Target, the bacterial crossover junction endodeoxyribonuclease RuvC: MKIIGIDPGFGRMGYAIVEKTGQKEKLIEADCIQTKTGQKHEARLLQLGQSLETIIKKHKPQALAVEKLYFAKNQKTALAVAEARGVVLYLAGFYQLEVLEFSPLEIKMGLTGYGRADKNQIKKMLRLILKNNDLPKLDDATDAIAIALIGLSRAYPHLS

Starting design, an 86-residue minibinder: SPEAEKSLERLKNATTKKEFAEAMLDLGKQGVAIAIDALLDLMEKAGISSTLDEMRILMKAAGSKDPDANIAEVIEALERIVKLNQ

Predicted starting complex, target first:
Amino acid sequence: MKIIGIDPGFGRMGYAIVEKTGQKEKLIEADCIQTKTGQKHEARLLQLGQSLETIIKKHKPQALAVEKLYFAKNQKTALAVAEARGVVLYLAGFYQLEVLEFSPLEIKMGLTGYGRADKNQIKKMLRLILKNNDLPKLDDATDAIAIALIGLSRAYPHLS
Amino acid sequence: SPEAEKSLERLKNATTKKEFAEAMLDLGKQGVAIAIDALLDLMEKAGISSTLDEMRILMKAAGSKDPDANIAEVIEALERIVKLNQ
């Protein structure tokens, strides 16, 4: 079973495709969708949606994991991220993907048990779990990969 | 202790996944605390694979105020990592 994890953003949205076979997690693909500054807002949202749709069609995940949006600030950037997140949820509905939503705390707790790891430790941990020789750096997609792994863990609990 | 230092040197000098896994399990059974950064680096150098469940157990133990807490859980996670890499 495959899951897509989404780190929502407007100018840059991270995504990761992960699969679990038996007990082992595998990274299939991770990258960022970028939109160009200087284009109209609606054109950027369209590009984001078209790029994500292409990824969904290519990999045919069964679920989509996404970070919950927190109302920390009333800024233009926060509104744009919420709109981009709306495009993601629309596509999940259109393609009938199971949607899994996680707070930042839920992601950190799911990775570490008590949220003690720093960013470098998390990157090393992900390399050991995923053995990703195809991605020389995880910096660009680390959050999306983490979201996808937590989604994969929750979507495929131990069979009773 | 001198025994722990020998086991740590075996871990650092391991050239196969089997040697690494045996040294890692031996240190865990002795209750020897290894800094999590050093363990992660050595596992990566040895080409060891893990899973989210086992890594979460190791990371949680590294964050504990009592490094001897949950020793049995850590040993079990290390045994599963050994099995995964056979």
């Amino acid at each position: 079973m495959k899951i897509i994890g989404i780190d929502p953003g407007f100018g840059r949205m991270g995504y990761a495709i992960v699969e679990k076979t038996g007990q082992k997690e595998k990274l299939i693909e991770a990258d960022c969708i970028q939109t160009k500054t200087g284009q109209k807002h609606e054109a950027r949202l369209l590009q984001l949606g078209q790029s994500l749709e292409t990824i969904i069609k290519k990999h045919k995940p069964q679920a989509l994991a996404v970070e919950k949006l927190y109302f920390a600030k009333n800024q233009k950037t926060a509104l744009a991220v919420a709109e981009a997140r709306g495009v993601v949820l629309y596509l999940a509905g259109f393609y009938q993907l199971e949607v899994l939503e996680f707070s930042p705390l839920e992601i950190k707790m799911g990775l570490t048990g008590y949220g003690r790891a720093d960013k470098n430790q998390i990157k090393k941990m992900l390399r050991l779990i995923l053995k990703n020789n195809d991605l020389p750096k995880l910096d660009d997609a680390t959050d999306a990969i983490a979201i996808a792994l937590i989604g994969l863990s929750r979507a495929y609990p131990h069979l009773s | 202790s001198p025994e722990a230092e020998k086991s740590l040197e075996r871990l650092k000098n391991a050239t196969t996944k089997k040697e690494f896994a045996e040294a890692m399990l031996d240190l865990g059974k002795q209750g020897v605390a290894i800094a999590i950064d050093a363990l992660l680096d050595l596992m990566e150098k040895a080409g060891i694979s893990s899973t989210l469940d086992e890594m979460r157990i190791l990371m949680k133990a590294a964050g504990s105020k009592d490094p001897d807490a949950n020793i049995a859980e850590v040993i079990e996670a290390l045994e599963r990592i050994v099995k995964l890499n056979q």

The site on RuvC includes a largely nonpolar patch formed by Leu111, Met125, Leu128 and Ile129, with Gly110, Thr112, Gly113 and Tyr114 alongside and polar residues such as Lys24, Glu25, Gln121 and Lys124 around it. The binder meets it mainly with helix 3, helix 4 and the loop between them. All structures and binding effects here come from computer prediction, not laboratory measurement. Each candidate is made from, and compared with, the best design so far, called the reference.

Problem: Would Arg56Lys leave the binder binding the target any differently from the starting design?

Solution: No, it is predicted to bind essentially no differently. Arg56, on the binder's helix 4, lies along the target's Gly110, Leu111, Thr112 and Gly113 and hydrogen-bonds to the Gly110 backbone. Lysine keeps the packing but gives up the hydrogen bond, and the binder's Leu40 loses touch with the target's Gln121 and Leu128. A long, positively charged side chain may matter more here than that particular bond. The starting design remains the reference.

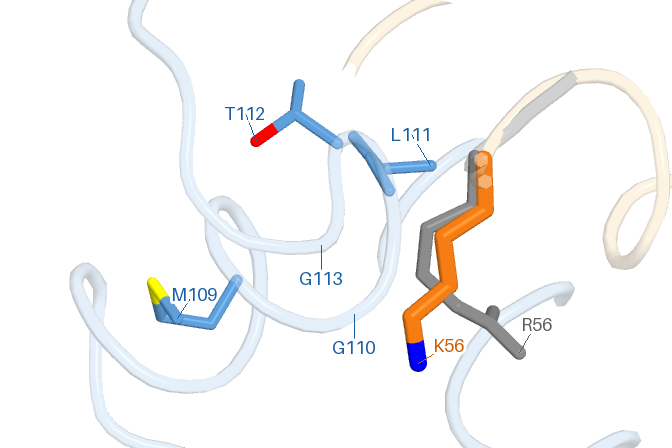
Arg56Lys beside target residues Met109 to Gly113, with the old side chain in gray, the new one in orange and the target in blue. Dashes in these pictures mark polar contacts in a single prediction; the text follows the consensus of the predictions, so the two can differ.

Problem: Does Leu40Ala improve binding to the target?

Solution: No, it makes predicted binding worse. From the binder's helix 3, Leu40 rests against the target's Gln121, Lys124 and Leu128, whereas alanine reaches only Lys124. A lone methyl group probably leaves empty space that leucine fills with nonpolar surface. Leu40 stays.

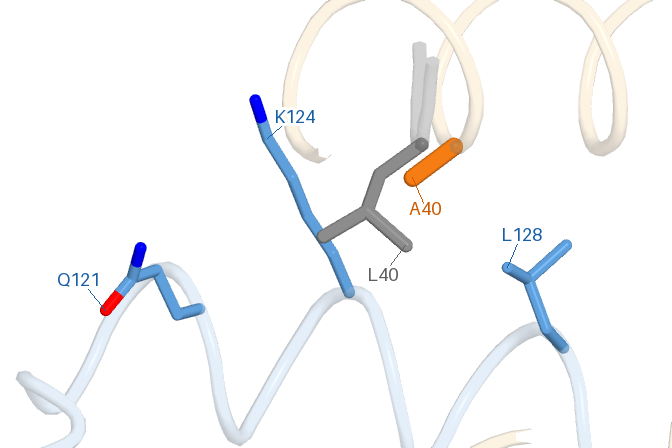
Leu40Ala with the target's Gln121, Lys124 and Leu128.

Problem: Compare the Ser50Leu variant with the reference: which binds the target more tightly?

Solution: The reference does, according to the prediction. Ser50 sits in the binder's loop between helices 3 and 4, where its backbone hydrogen-bonds to the target's Lys24 and to the backbone of Leu128. Leucine keeps only the Leu128 bond. Binder residues Leu40, Leu52 and Arg56 also lose some packing, although Asp41 gains contact with the target's Lys124 and Arg56 a hydrogen bond to its Ser153. These scattered changes suggest that a bulkier residue in the loop shifts how both helices sit. The substitution is dropped.

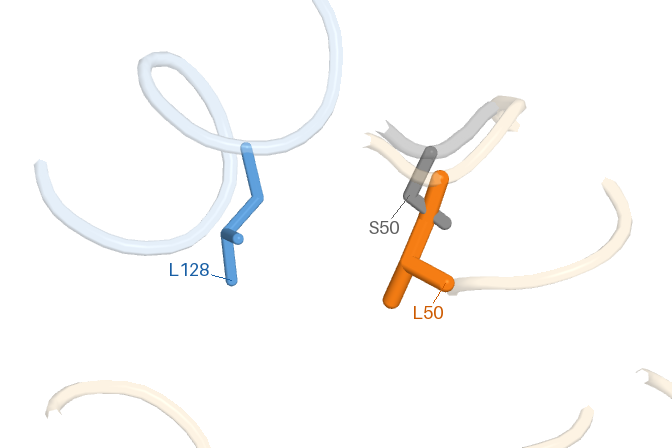
Ser50Leu next to the target's Leu128.

Problem: How is the thermodynamic favourability of binding affected by Leu52Arg?

Solution: It is predicted to go down sharply. The binder's Leu52, on helix 4, nestles against the target's Leu111 and Ile129 while its backbone hydrogen-bonds to Glu25. The arginine variant has no reliable placement on the target, so its contacts cannot be read. A likely cause is the cost of putting a long, charged group into a nonpolar spot. The reference is unchanged.

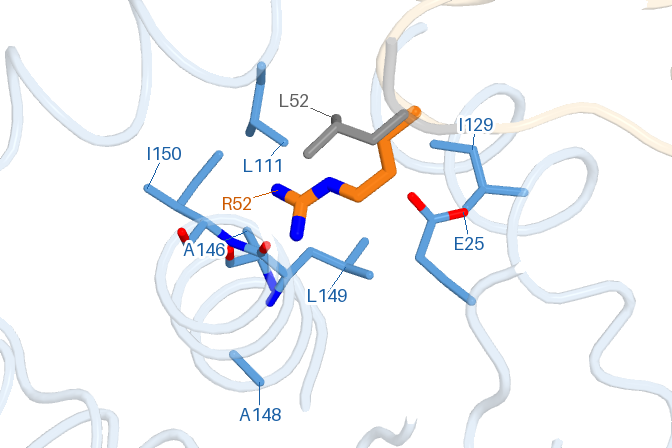
Leu52Arg overlaid on the reference pose, among target residues including Glu25, Leu111, Ile129, Leu149 and Ile150.

Problem: Which better describes the Ala33Asp variant: a stronger binder than the reference, or a weaker one?

Solution: A stronger binder, as modelled. Ala33, on the binder's helix 3, has no consistent contact with the target, while aspartate accepts a hydrogen bond from the target's Gln121. The binder's Val32 and Ile36 also come to rest on the target's Tyr114, and Ile36 on Gln121, though Leu40 loses Leu128. A carboxylate suits a glutamine amide, and it may help draw this part of the helix onto the target. This candidate becomes the reference.

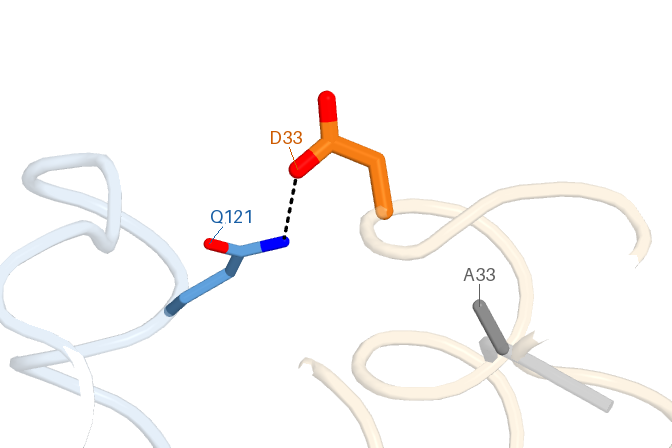
Ala33Asp and the target's Gln121, with the earlier binder overlaid on the variant's pose.

Problem: Is Met59Phe likely to make the binder stickier toward the target?

Solution: No, predicted binding is about unchanged. Met59, on the binder's helix 4, lies against the target's Thr112 and Met125. Phenylalanine keeps both and adds Tyr114, while the binder's Ser50 loses its hydrogen bond to the target's Lys24. The position appears to accept either large hydrophobic side chain, and the extra contact brings no net gain. Met59 is retained.

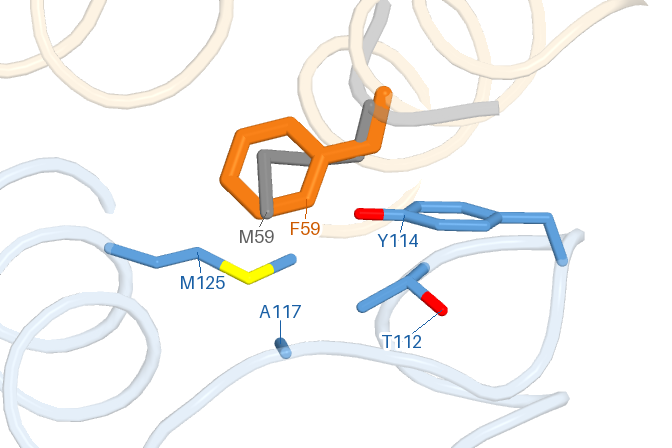
Met59Phe among the target's Thr112, Tyr114, Ala117 and Met125.

Problem: Would Val32Pro/Lys60Tyr leave the binder binding the target any differently from the reference?

Solution: Yes, it is predicted to bind more strongly. On the binder's helix 3, Val32 touches the target's Tyr114, and proline has no steady contact in its place. On helix 4, Tyr60 does what Lys60 does, lying against the target's Gly113 and sharing a backbone-to-backbone hydrogen bond with Thr112. These contacts do not explain the gain, and since neither substitution is tested alone, neither can take the credit. Both are carried into the new reference.

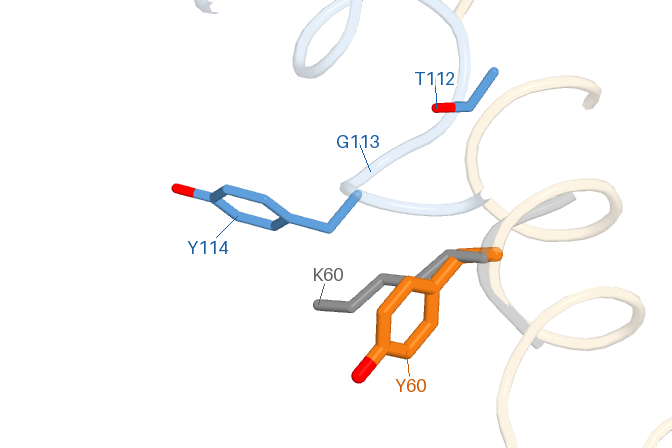
Lys60Tyr beside the target's Thr112, Gly113 and Tyr114.

Problem: Does Leu52Arg/Arg56Asp improve binding to the target?

Solution: No, it makes predicted binding far worse. In the reference, the binder's Leu52 contacts the target's Leu111, Ile129 and Leu149, and Arg56 runs along Gly110 to Gly113. With both replaced, no dependable bound arrangement emerges. A short, negative aspartate seems a poor stand-in for arginine, but Leu52Arg is already very damaging alone, so the aspartate's share is unknown. Neither substitution is kept.

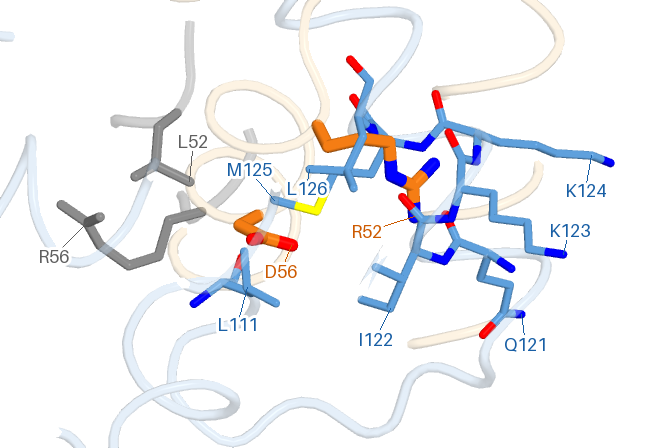
Leu52Arg/Arg56Asp overlaid on the reference pose, with the target's Leu111 and Gln121 to Leu126.

Problem: Compare the Arg56Leu variant with the reference: which binds the target more tightly?

Solution: The reference does, by a wide predicted margin. The binder's Arg56 covers the target's Gly110 to Gly113 and bonds to the Gly110 backbone, whereas the leucine variant cannot be placed with confidence. Lysine loses that bond at little cost in the starting design, so the bond alone is an unlikely explanation. More probably, this stretch of exposed backbone suits a long, flexible side chain with a positive tip better than a shorter, branched, nonpolar one. Arg56 stays.

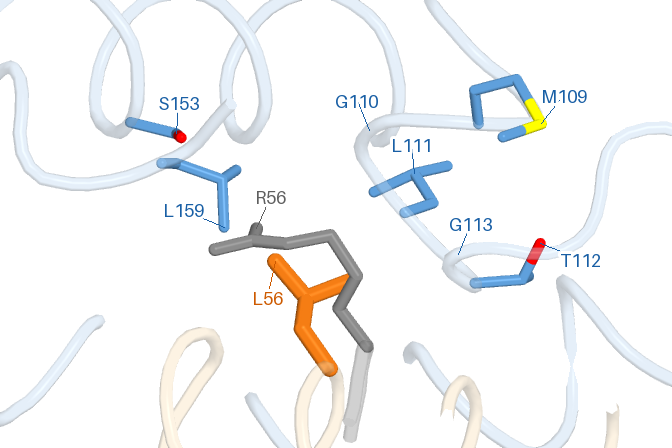
Arg56Leu with the target's Met109 to Gly113, Ser153 and Leu159.

Problem: How is the thermodynamic favourability of binding affected by Leu52Ala/Arg56Lys?

Solution: It falls steeply in the prediction. The variant has no trustworthy position on the target, so nothing can be said of what replaces the contacts of the binder's Leu52 and Arg56. Because Arg56Lys alone is neutral in the starting design, suspicion falls on alanine, which is probably too small to fill the space by the target's Leu111, Ile129 and Leu149. Leu52Ala is not tested separately, however, and the two changes may compound. The reference stands.

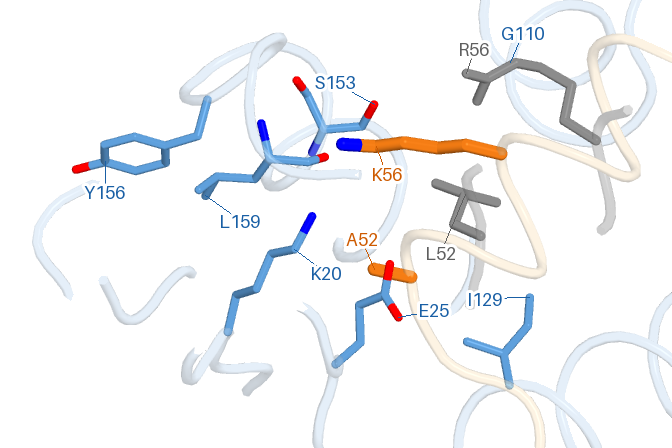
Leu52Ala/Arg56Lys overlaid on the reference pose, near target residues including Glu25, Gly110, Ile129 and Ser153.

Problem: Which better describes the Leu40Ala/Arg56Leu variant: a stronger binder than the reference, or a weaker one?

Solution: A much weaker one, as computed. The binder's Leu40 contacts the target's Gln121, Lys124 and Met125, of which alanine keeps only Lys124. Leu56 still touches the target's Gly110 to Thr112 but loses Gly113 and the hydrogen bond to Gly110. The binder's Met55 and Met59 also lose nonpolar contacts, and gains elsewhere, including a salt bridge from its Asp37 to the target's Lys124, evidently do not compensate. Each substitution is unfavourable alone, so both probably contribute. The candidate is set aside.

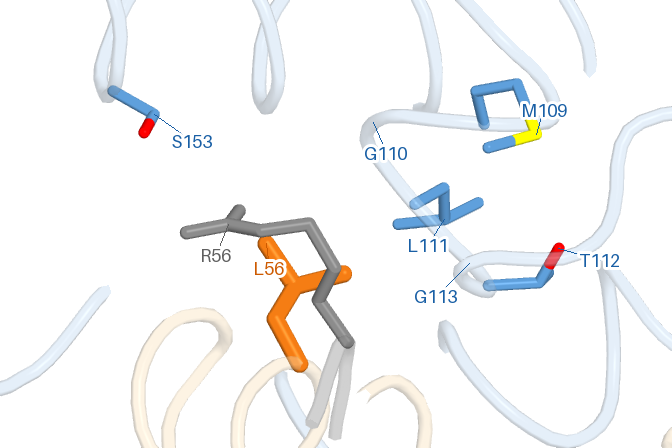
Arg56Leu beside the target's Met109 to Gly113 and Ser153.

Problem: Is Ile36Leu/Ser50Asn likely to make the binder stickier toward the target?

Solution: No, it is predicted to be far less sticky. In the reference, Ile36 on the binder's helix 3 rests on the target's Gln121, and the Ser50 backbone bonds to Lys24 and Leu128. The variant yields no convincing complex. Asparagine may crowd the loop, as leucine seems to, or the different branching of Leu36 may fit poorly, but this candidate cannot separate the two. Both substitutions are discarded.

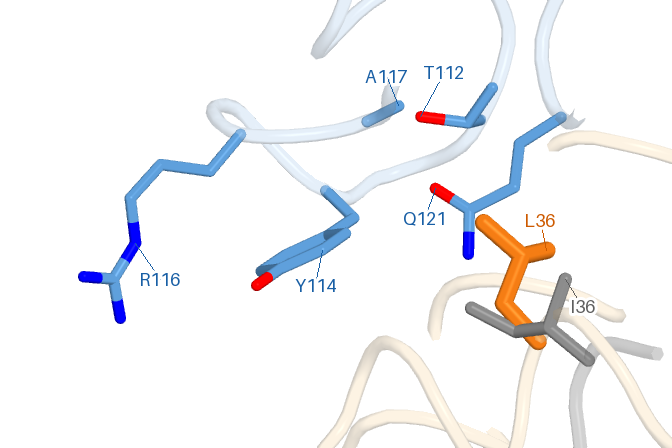
Ile36Leu with the target's Thr112, Tyr114, Arg116, Ala117 and Gln121.

Problem: Would Ile36Val leave the binder binding the target any differently from the reference?

Solution: Yes, the model has it binding more strongly. At binder position 36, valine touches the target's Gln121 just as isoleucine does, so the contacts offer no clear explanation. Valine keeps the branch next to the backbone and is one carbon smaller, which may let helix 3 settle more comfortably. This candidate is the new reference.

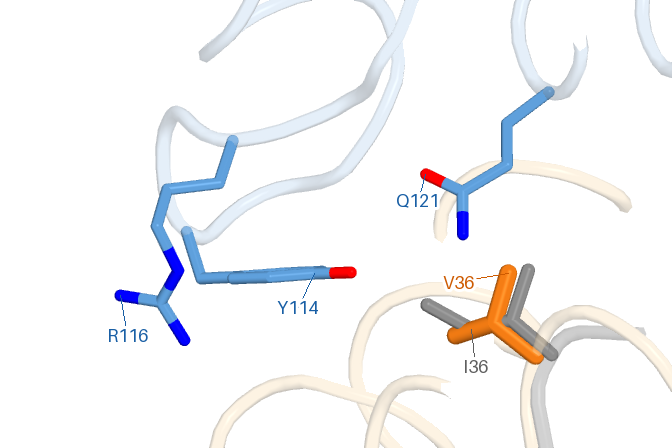
Ile36Val near the target's Tyr114, Arg116 and Gln121.

Problem: Does Ile48Tyr/Ser50Trp improve binding to the target?

Solution: No, predicted binding becomes much worse. Both positions lie in the binder's loop between helices 3 and 4. Ile48 only grazes the target's Leu128 and Lys131, and tyrosine grazes Leu128 alone. Trp50 keeps the backbone bond to Leu128 but loses the one to Lys24, which bonds to the binder's Ser49 instead. The binder's Val36, Ser49 and Leu84 lose packing on the target's Gln121, Lys131 and Lys24, respectively. The large rings add no real contact and may displace the loop, though their separate effects are unknown. The reference is kept.

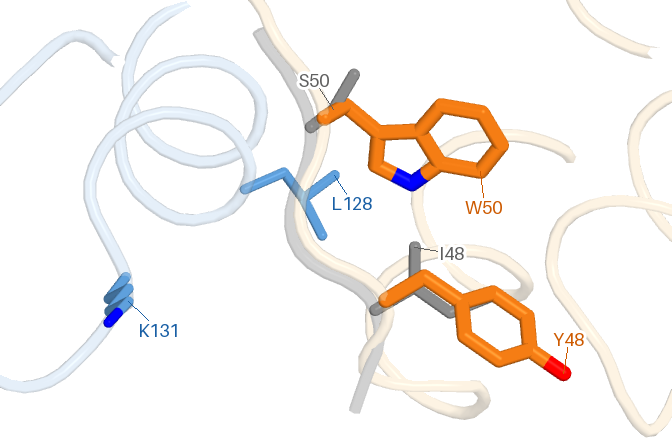
Ile48Tyr/Ser50Trp with the target's Leu128 and Lys131.

Problem: Compare the Leu40Thr variant with the reference: which binds the target more tightly?

Solution: The reference is predicted to bind far more tightly. The binder's Leu40 spans the target's Gln121, Lys124 and Met125, while the threonine variant has no well-defined bound position. Like alanine, threonine is probably too short to fill this space, and it is also polar and less at home in a helix. Leu40 is retained.

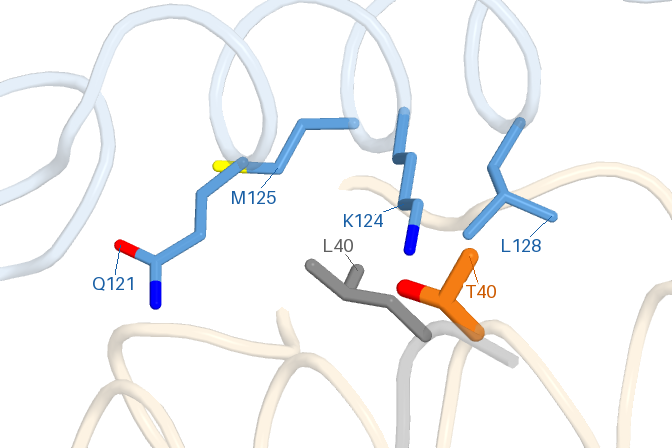
Leu40Thr overlaid on the reference pose, with the target's Gln121, Lys124, Met125 and Leu128.

The best design overall carries Val32Pro/Ala33Asp/Ile36Val/Lys60Tyr. It is predicted to bind far better than the starting design, and its interface is modelled with confidence.

Final design: SPEAEKSLERLKNATTKKEFAEAMLDLGKQGPDIAVDALLDLMEKAGISSTLDEMRILMYAAGSKDPDANIAEVIEALERIVKLNQ

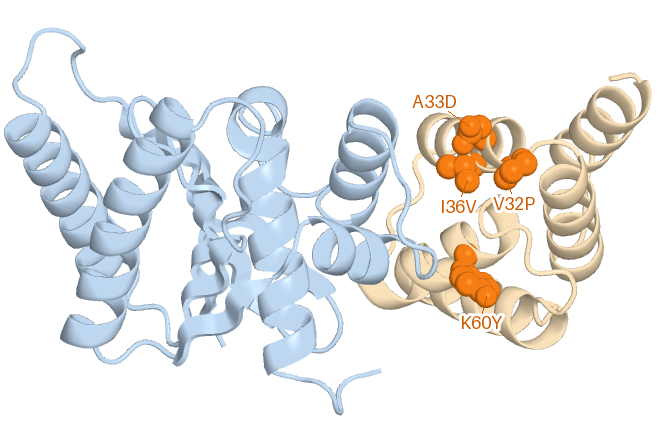
The whole final complex, with the target in pale blue, the binder in pale orange and the side chains that differ from the start as orange spheres.

Against this site on RuvC, the predictions favour a binder with a well-filled hydrophobic centre. That means leucine at binder position 52, against the target's Leu111 and Ile129, and leucine at 40, against Gln121, Lys124 and Met125. The binder's Met43 and Met55, both untested, add packing around the target's Leu128, and position 59 accepts methionine or phenylalanine. Position 56 appears to need a long, positive side chain, arginine or lysine, along the target's Gly110 to Gly113. In the loop, the small Ser50 is preferred to every larger residue tried, alone or in combination.

Near the target's Gln121, the predictions favour valine over isoleucine at binder position 36 and aspartate over alanine at 33, although the Asp33 hydrogen bond is not evident in the final complex. There, the binder's Asp37 bonds to Gln121 and its Asp41 forms a salt bridge with Lys124. Pro32 and Tyr60 are supported only as a pair, with Tyr60 lying on the target's Gly113 and Tyr114. The changes the predictions disfavour are a charge at 52 and probably a small residue there too, a short side chain at 40, leucine at 56, and added bulk at 50.